# Binder design notes: nuclear transport factor 2 family protein (Christiangramia)

Target sequence: MKKILTSSILIFTFFNISFAQTSSDEDLLKALVQKSFDDIFSNMDVESIPEYFTEDFILLEHGEVWDLTNLKSMLNSDNRNGIKRINDFEFIQIKVNGDTAWLAYHNKASFKKGDEIVGEMKWLESATAIRTKDGWRMDMLHSTRKPQNE
Starting binder, a 64-residue minibinder: SYILTVYVEHGGIIYEFEMRLSRPLTSEDDLEIVLAIIQSSYFVSEELLEEIEKVLRKILEEQQ

Every structure and every change in binding described here is computed by a model; none of it has been measured.

## 1. Positions 18 and 43

The first variant makes two edits to the starting design, E to Y at position 18 and F to V at position 43, and predicted binding to the target shows no clear change. Binder E18, on the second strand, rests against the target's Q148; Y18 touches K146 and P147 instead. Binder F43, in the loop after the first helix, sits among the target's F41, L59, W66, L71 and M74, and V43 keeps only W66 and M74. The new tyrosine contacts may make up for the smaller side chain at 43, but the pair does not separate the two effects. The template stays as it was.

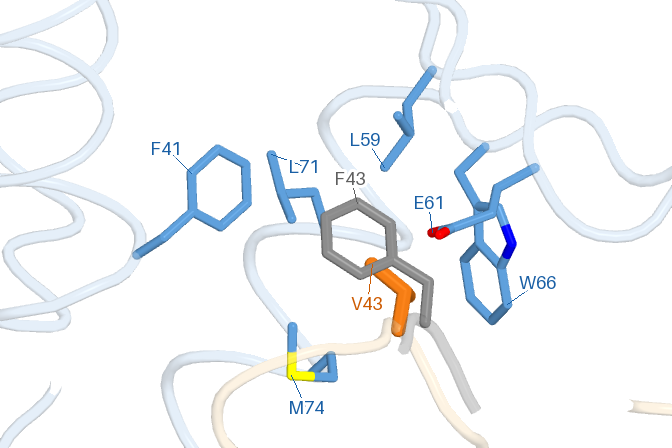
Close-up of F to V at position 43, with the old side chain in gray, the new one in orange and target residues F41, L59, E61, W66, L71 and M74 in blue. Dashes in these pictures mark polar contacts in a single prediction; the text counts only contacts that most of the models share.

## 2. Positions 16 and 18

Two changes are made to the binder: E to K at position 16 and E to R at position 18. The predicted outcome for binding is a decline. In the template, E16 on the second strand forms a salt bridge with the target's R145. K16 only grazes R145 and H62. R18 does better locally, keeping contact with the target's Q148 and adding a hydrogen bond to its backbone. A likely reason for the decline is that K16 puts a positive charge near the positive R145, though the edits are not tested apart. Neither is carried forward.

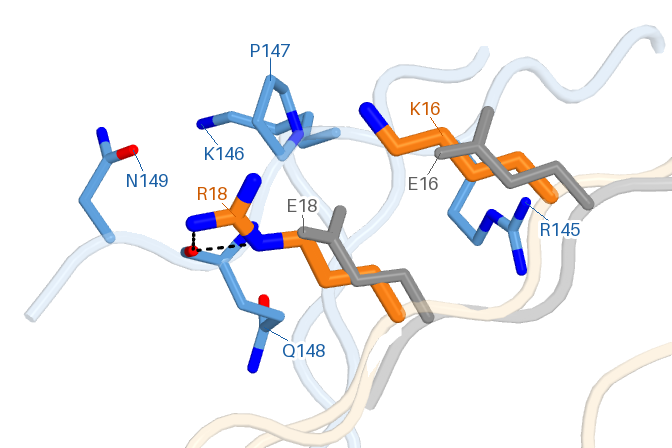
Close-up of E to R at position 18 and E to K at position 16, with target residues R145, K146, P147, Q148 and N149.

## 3. Positions 13 and 40

Against the template, I to R at position 13 together with S to A at position 40 is predicted to leave the binder a better one. Binder I13, on the second strand, has no lasting contact with the target, whereas R13 forms a salt bridge with the target's E64. On the first helix, A40 gives up the serine's hydrogen bond to the target's R80 but still touches R80 and F111, and its backbone still bonds to R85. The new pairing of opposite charges at 13 probably helps; the share owed to A40 is unknown. Both edits join the template.

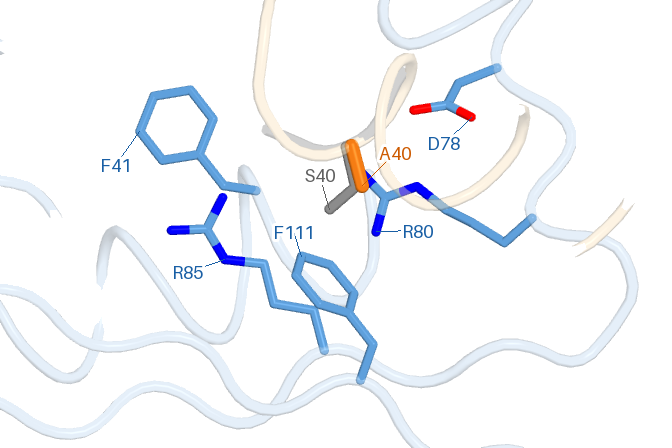
Close-up of S to A at position 40, with target residues F41, D78, R80, R85 and F111.

## 4. Positions 3 and 20

Swapped into the template, the pair I to F at position 3 and R to M at position 20 is predicted to impair binding to the target. F3, on the first strand, keeps the isoleucine's contacts with the target's Q148 and N149 and adds E150. On the second strand, M20 keeps the backbone pairing with the target's E120 but loses the arginine's hydrogen bond to the backbone of Q148. Binder E16 also loses its salt bridge with R145. These lost polar contacts may outweigh what F3 gains. The template is unchanged.

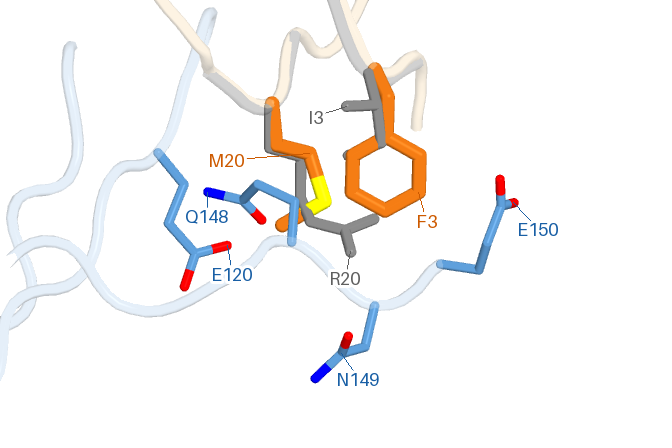
Close-up of R to M at position 20 and I to F at position 3, with target residues E120, Q148, N149 and E150.

## 5. Positions 22 and 33

This variant carries S to I at position 22 and I to N at position 33, and its predicted binding goes down. Binder S22, in the loop after the second strand, hydrogen-bonds to the backbone of the target's I117 and V118. I22 touches both residues and keeps the backbone pairing with V118, but its side chain cannot form those bonds. On the first helix, I33 rests on V118; N33 trades that for I83 and a hydrogen bond to K113. Putting a polar side chain in place of a greasy one may also cost something here. Neither edit is kept.

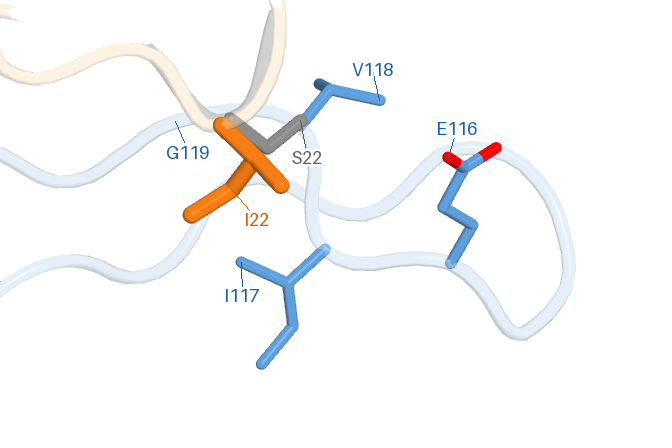
Close-up of S to I at position 22, with target residues E116, I117, V118 and G119.

## 6. Positions 18 and 23

Two changes are made to the binder: E to M at position 18 and R to S at position 23. Binding is predicted to decline. In the current template, E18 forms a salt bridge with the target's R145 and a hydrogen bond to the backbone of Q148. M18 still lies against R145 and Q148, and reaches P147, but it has no charge to offer R145, which is the likelier cause of the loss. R23, in the loop, only brushes the target's E116, and S23 touches nothing. The template stands.

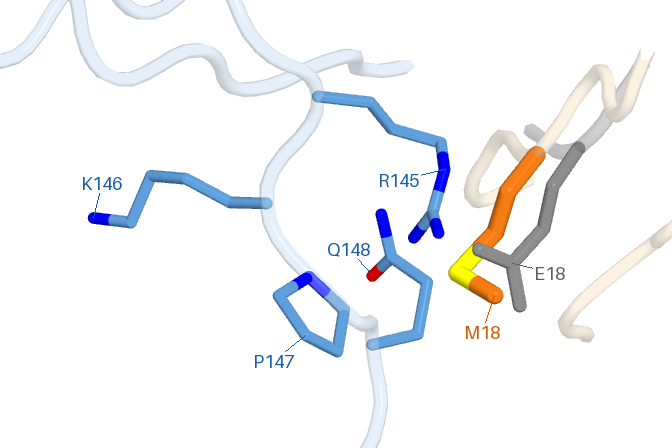
Close-up of E to M at position 18, with target residues R145, K146, P147 and Q148.

## 7. Positions 20 and 39

Against the template, R to L at position 20 with Q to A at position 39 is predicted to leave the binder about as good as before. L20 loses the hydrogen bond to the backbone of the target's Q148 but touches N149 and E150, and the backbone pairing with E120 holds. On the first helix, A39 touches the target's N79 where Q39 touched D78. Binder E46, on the second helix, gains hydrogen bonds to S77 and N79. These gains and losses may roughly cancel. Neither edit is carried forward.

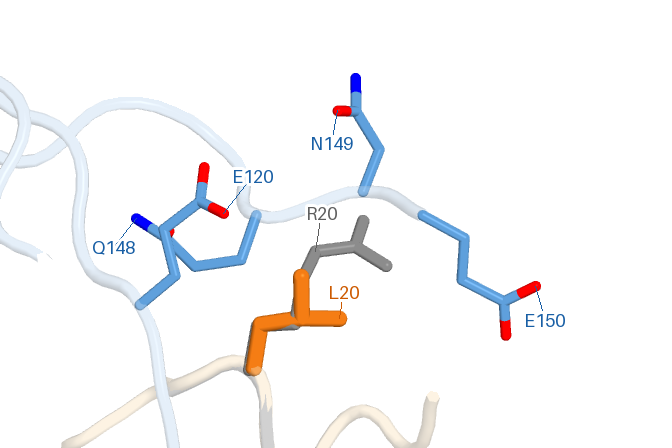
Close-up of R to L at position 20, with target residues E120, Q148, N149 and E150.

## 8. Positions 19 and 41

Swapped into the template, M to F at position 19 and S to D at position 41 are together predicted to impair binding severely. F19, on the second strand, still rests on the target's M121. At the end of the first helix, S41 touches M121 and W123; D41 gains a salt bridge with R85 while lying against F111 and W123. Elsewhere, binder E16 loses its salt bridge with R145. A charge set against two aromatic rings is a plausible cost, but the pair leaves the blame unassigned. The template is unchanged.

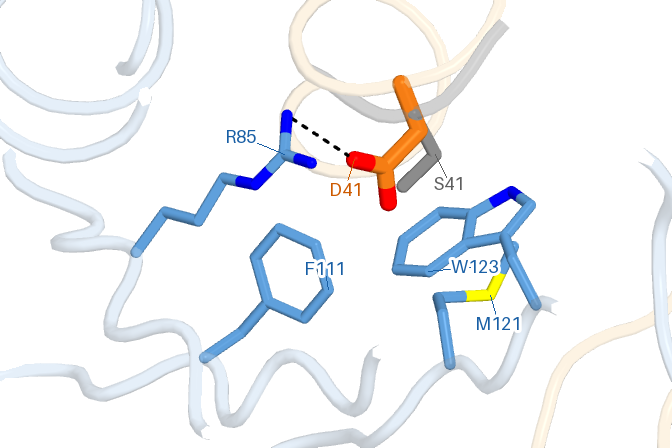
Close-up of S to D at position 41, with target residues R85, F111, M121 and W123.

## 9. Positions 3 and 13

With I to T at position 3 and R to Q at position 13, predicted binding to the target goes down. The smaller, more polar T3 only skims the target's Q148 and N149, which I3 covers more fully. Q13 has no lasting contact, so the salt bridge between R13 and the target's E64 is gone. Uncharged glutamine cannot replace it, and that probably contributes to the loss. The template keeps I3 and R13.

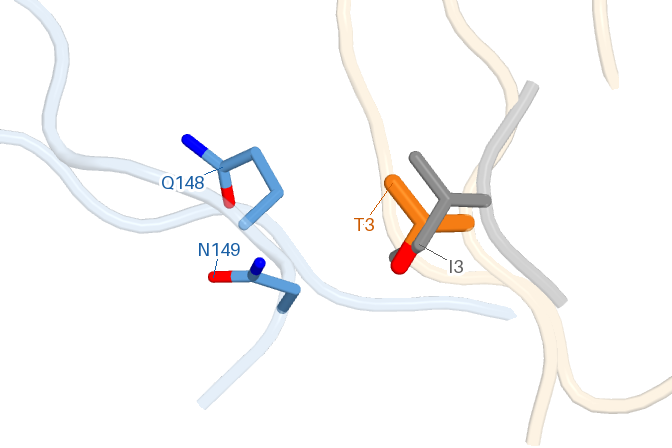
Close-up of I to T at position 3, with target residues Q148 and N149.

## 10. Positions 19 and 21

Two changes are made to the second strand of the binder: M to L at position 19 and L to P at position 21. The predicted outcome is poorer binding. L19 makes weaker contact with the target's M121 than M19 does. At 21, leucine and proline alike only skim the target's V118 and G119, so contacts there explain little. Proline generally fits poorly within a strand, which may be part of the cause. Neither edit is kept.

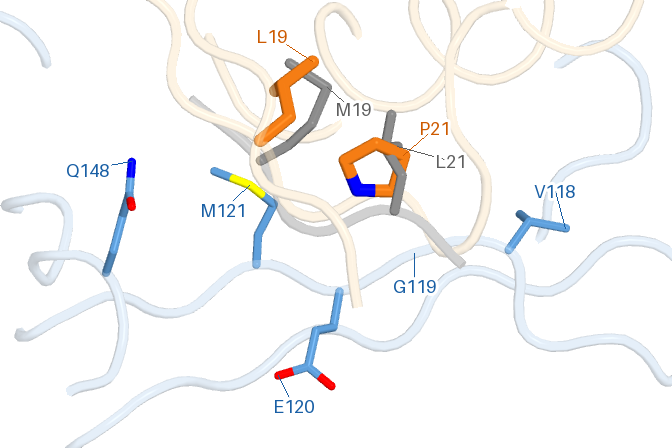
Close-up of M to L at position 19 and L to P at position 21, with target residues V118, G119, E120, M121 and Q148.

## 11. Positions 16 and 46

Against the template, E to R at position 16 plus E to L at position 46 is predicted to give a poorer binder. R16 keeps only a backbone hydrogen bond to the target's R145; the salt bridge is lost, and so is the one from binder E18 to the same residue. L46, on the second helix, gains contact with the target's S77, where E46 has none in this template. Like charges at 16 and R145 are the probable problem. The template stays.

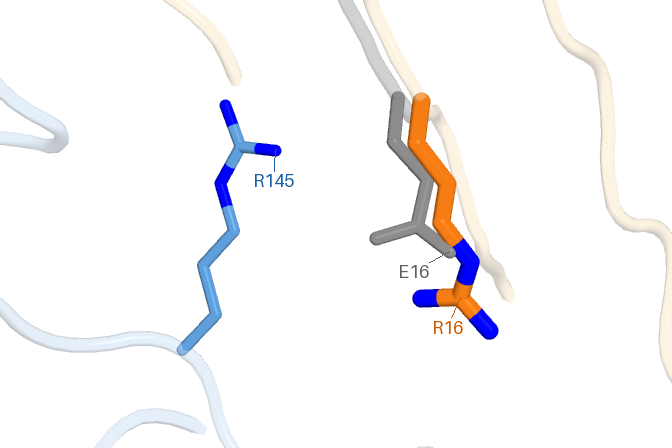
Close-up of E to R at position 16, with target residue R145.

## 12. Positions 36 and 39

Swapped into the template, A to G at position 36 and Q to A at position 39 are together predicted to improve binding to the target. Both sit on the first helix. G36 only grazes the target's N79, R80, N81 and I83, less than A36 gives. A39 touches N79 and R80 instead of D78. Nearby, binder I37 reaches V118 and E46 hydrogen-bonds to S77. Smaller side chains may let the helix settle better, but the contacts do not prove it or divide the credit. Both edits join the template.

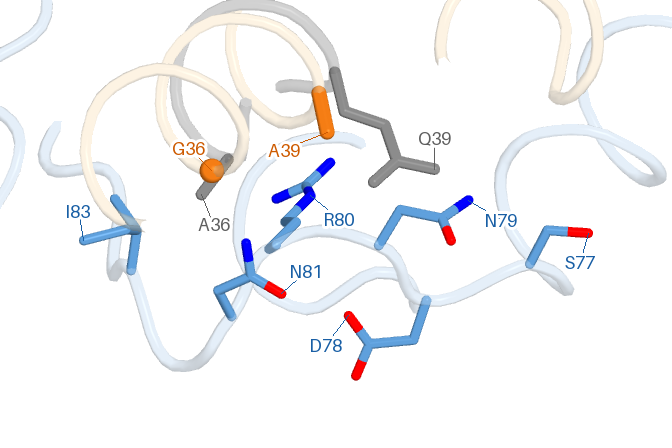
Close-up of Q to A at position 39 and A to G at position 36, with target residues S77, D78, N79, R80, N81 and I83.

## 13. Positions 1 and 22

This variant combines S to M at position 1 with S to A at position 22, and predicted binding stays about level. M1, at the start of the chain, gains contact with the target's E120. A22 loses the serine's hydrogen bond to the backbone of I117 but keeps the backbone pairing with V118. That bond may matter little, or M1 may compensate. The template is unchanged.

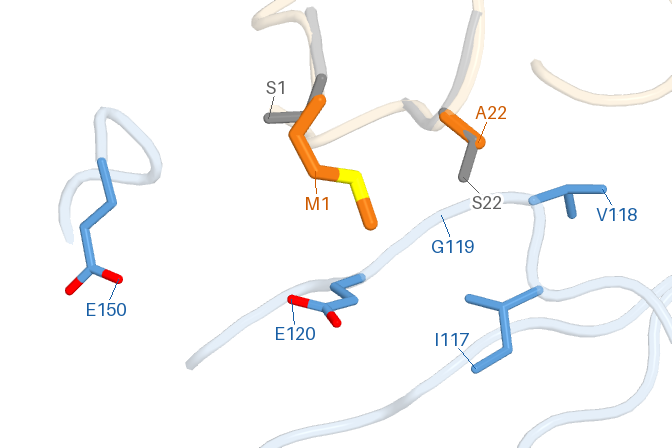
Close-up of S to A at position 22 and S to M at position 1, with target residues I117, V118, G119, E120 and E150.

## 14. Positions 42 and 43

Two changes are made to the loop after the first helix: Y to F at position 42 and F to L at position 43. For binding, the model expects no clear change. F42 still touches the target's H62 and M121 but loses the tyrosine's contact and hydrogen bond with R145. L43 keeps L59, W66 and M74 and lets go of F41 and L71. Both new side chains remain hydrophobic, which may be why the loop tolerates them. Neither is carried forward.

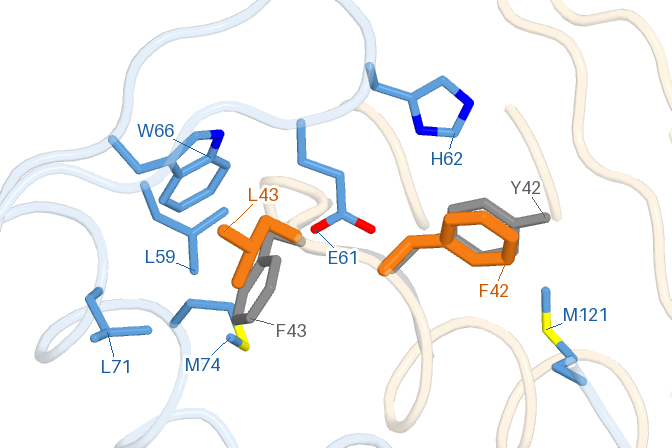
Close-up of F to L at position 43 and Y to F at position 42, with target residues L59, E61, H62, W66, L71, M74 and M121.

## 15. Positions 20 and 22

Against the template, R to L at position 20 and S to Q at position 22 are predicted to leave binding much as it was. L20 loses the hydrogen bonds to the backbones of the target's Q148 and E150. Q22 touches I117 and V118 but loses the serine's bond to the I117 backbone. The backbone pairings with E120 and V118 survive at both positions, which may be what matters most there. The template stays.

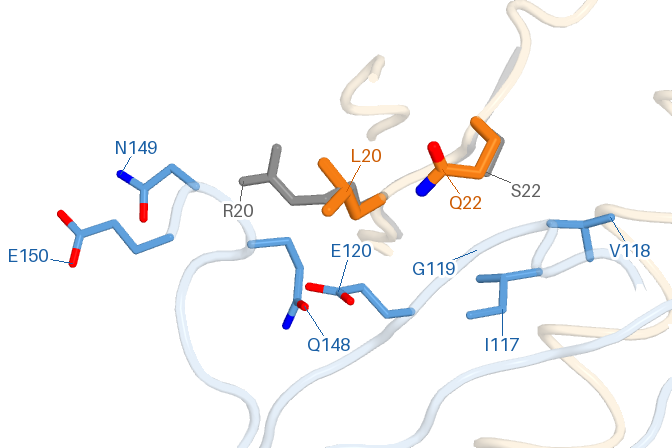
Close-up of R to L at position 20 and S to Q at position 22, with target residues I117, V118, G119, E120, Q148, N149 and E150.

## 16. Positions 20 and 46

Swapped into the template, R to E at position 20 with E to K at position 46 is predicted to impair binding to the target. E20 still pairs through its backbone with the target's E120, but its side chain brings a second negative charge close to that residue. K46 loses the hydrogen bond and contact that E46 has with S77. Repulsion at 20 is a likely contributor, with the loss at 46 a possible second. Neither edit is kept.

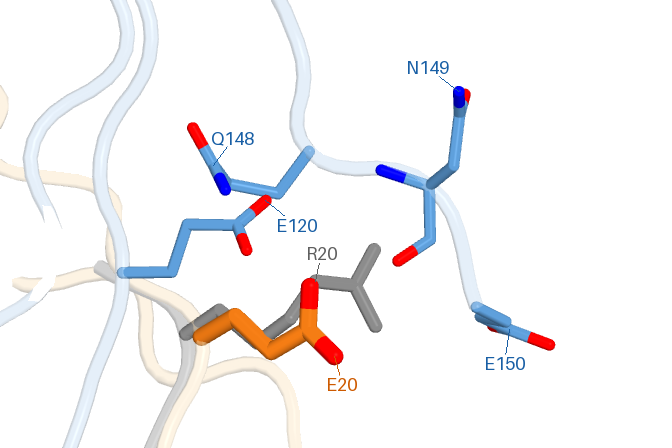
Close-up of R to E at position 20, with target residues E120, Q148, N149 and E150.

## 17. Positions 19 and 39

The edits here are M to Q at position 19 and A to I at position 39, and predicted binding shows no clear movement. Q19 still rests on the target's M121, and I39 still touches N79 and R80, as A39 does. With those contacts intact, a level result is unsurprising. The template is unchanged.

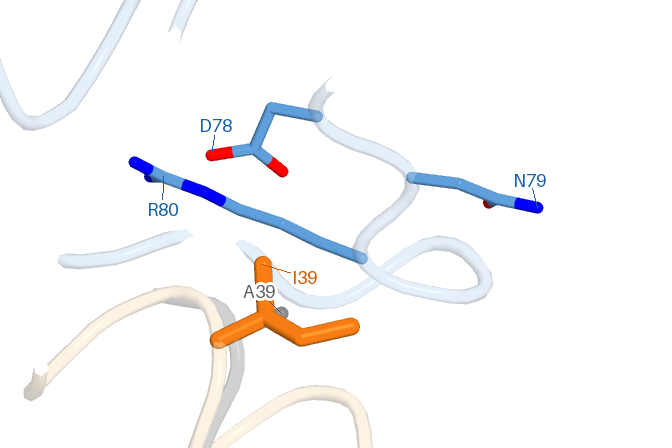
Close-up of A to I at position 39, with target residues D78, N79 and R80.

## Final design

The best design is the template formed at the twelfth variant, carrying R13, G36, A39 and A40. It is predicted to bind far better than the starting design.

Final binder: SYILTVYVEHGGRIYEFEMRLSRPLTSEDDLEIVLGIIAASYFVSEELLEEIEKVLRKILEEQQ

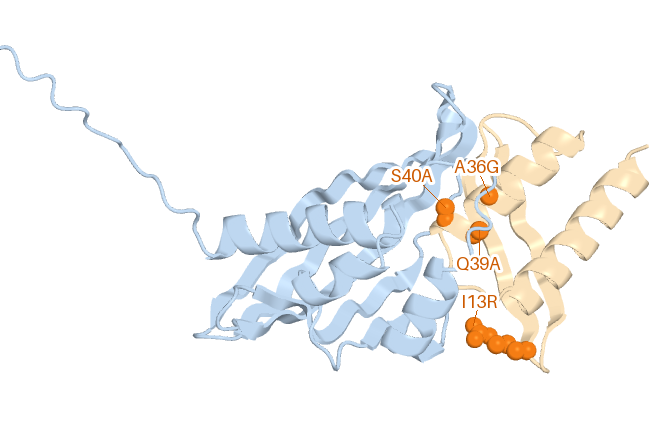
The whole final complex, with the target in pale blue, the binder in pale orange and the side chains that differ from the start as orange spheres.

## What this target wants from a binder

The predictions favor matching charge along the binder's second strand. Position 16 wants an acid facing the target's R145, since both basic replacements come with a decline. Position 18 also suits an acid, though tyrosine shows no clear cost in the starting design. Position 13 wants arginine for E64. At 20, arginine and leucine both serve, while glutamate beside E120 is best avoided.

The loop at 42 and 43 carries a hydrophobic contact: keep 42 aromatic and 43 hydrophobic, where some loss of size is tolerated. On the first helix, small residues at 36, 39 and 40 belong to the best design, although isoleucine at 39 is also tolerated. Position 33 probably prefers a hydrophobic side chain, and 41 a small, uncharged one. Isoleucine at 3 looks worth keeping, and proline at 21 looks risky. Position 22 accepts alanine or glutamine. Because the edits come in pairs, the lessons resting on a single variant remain tentative.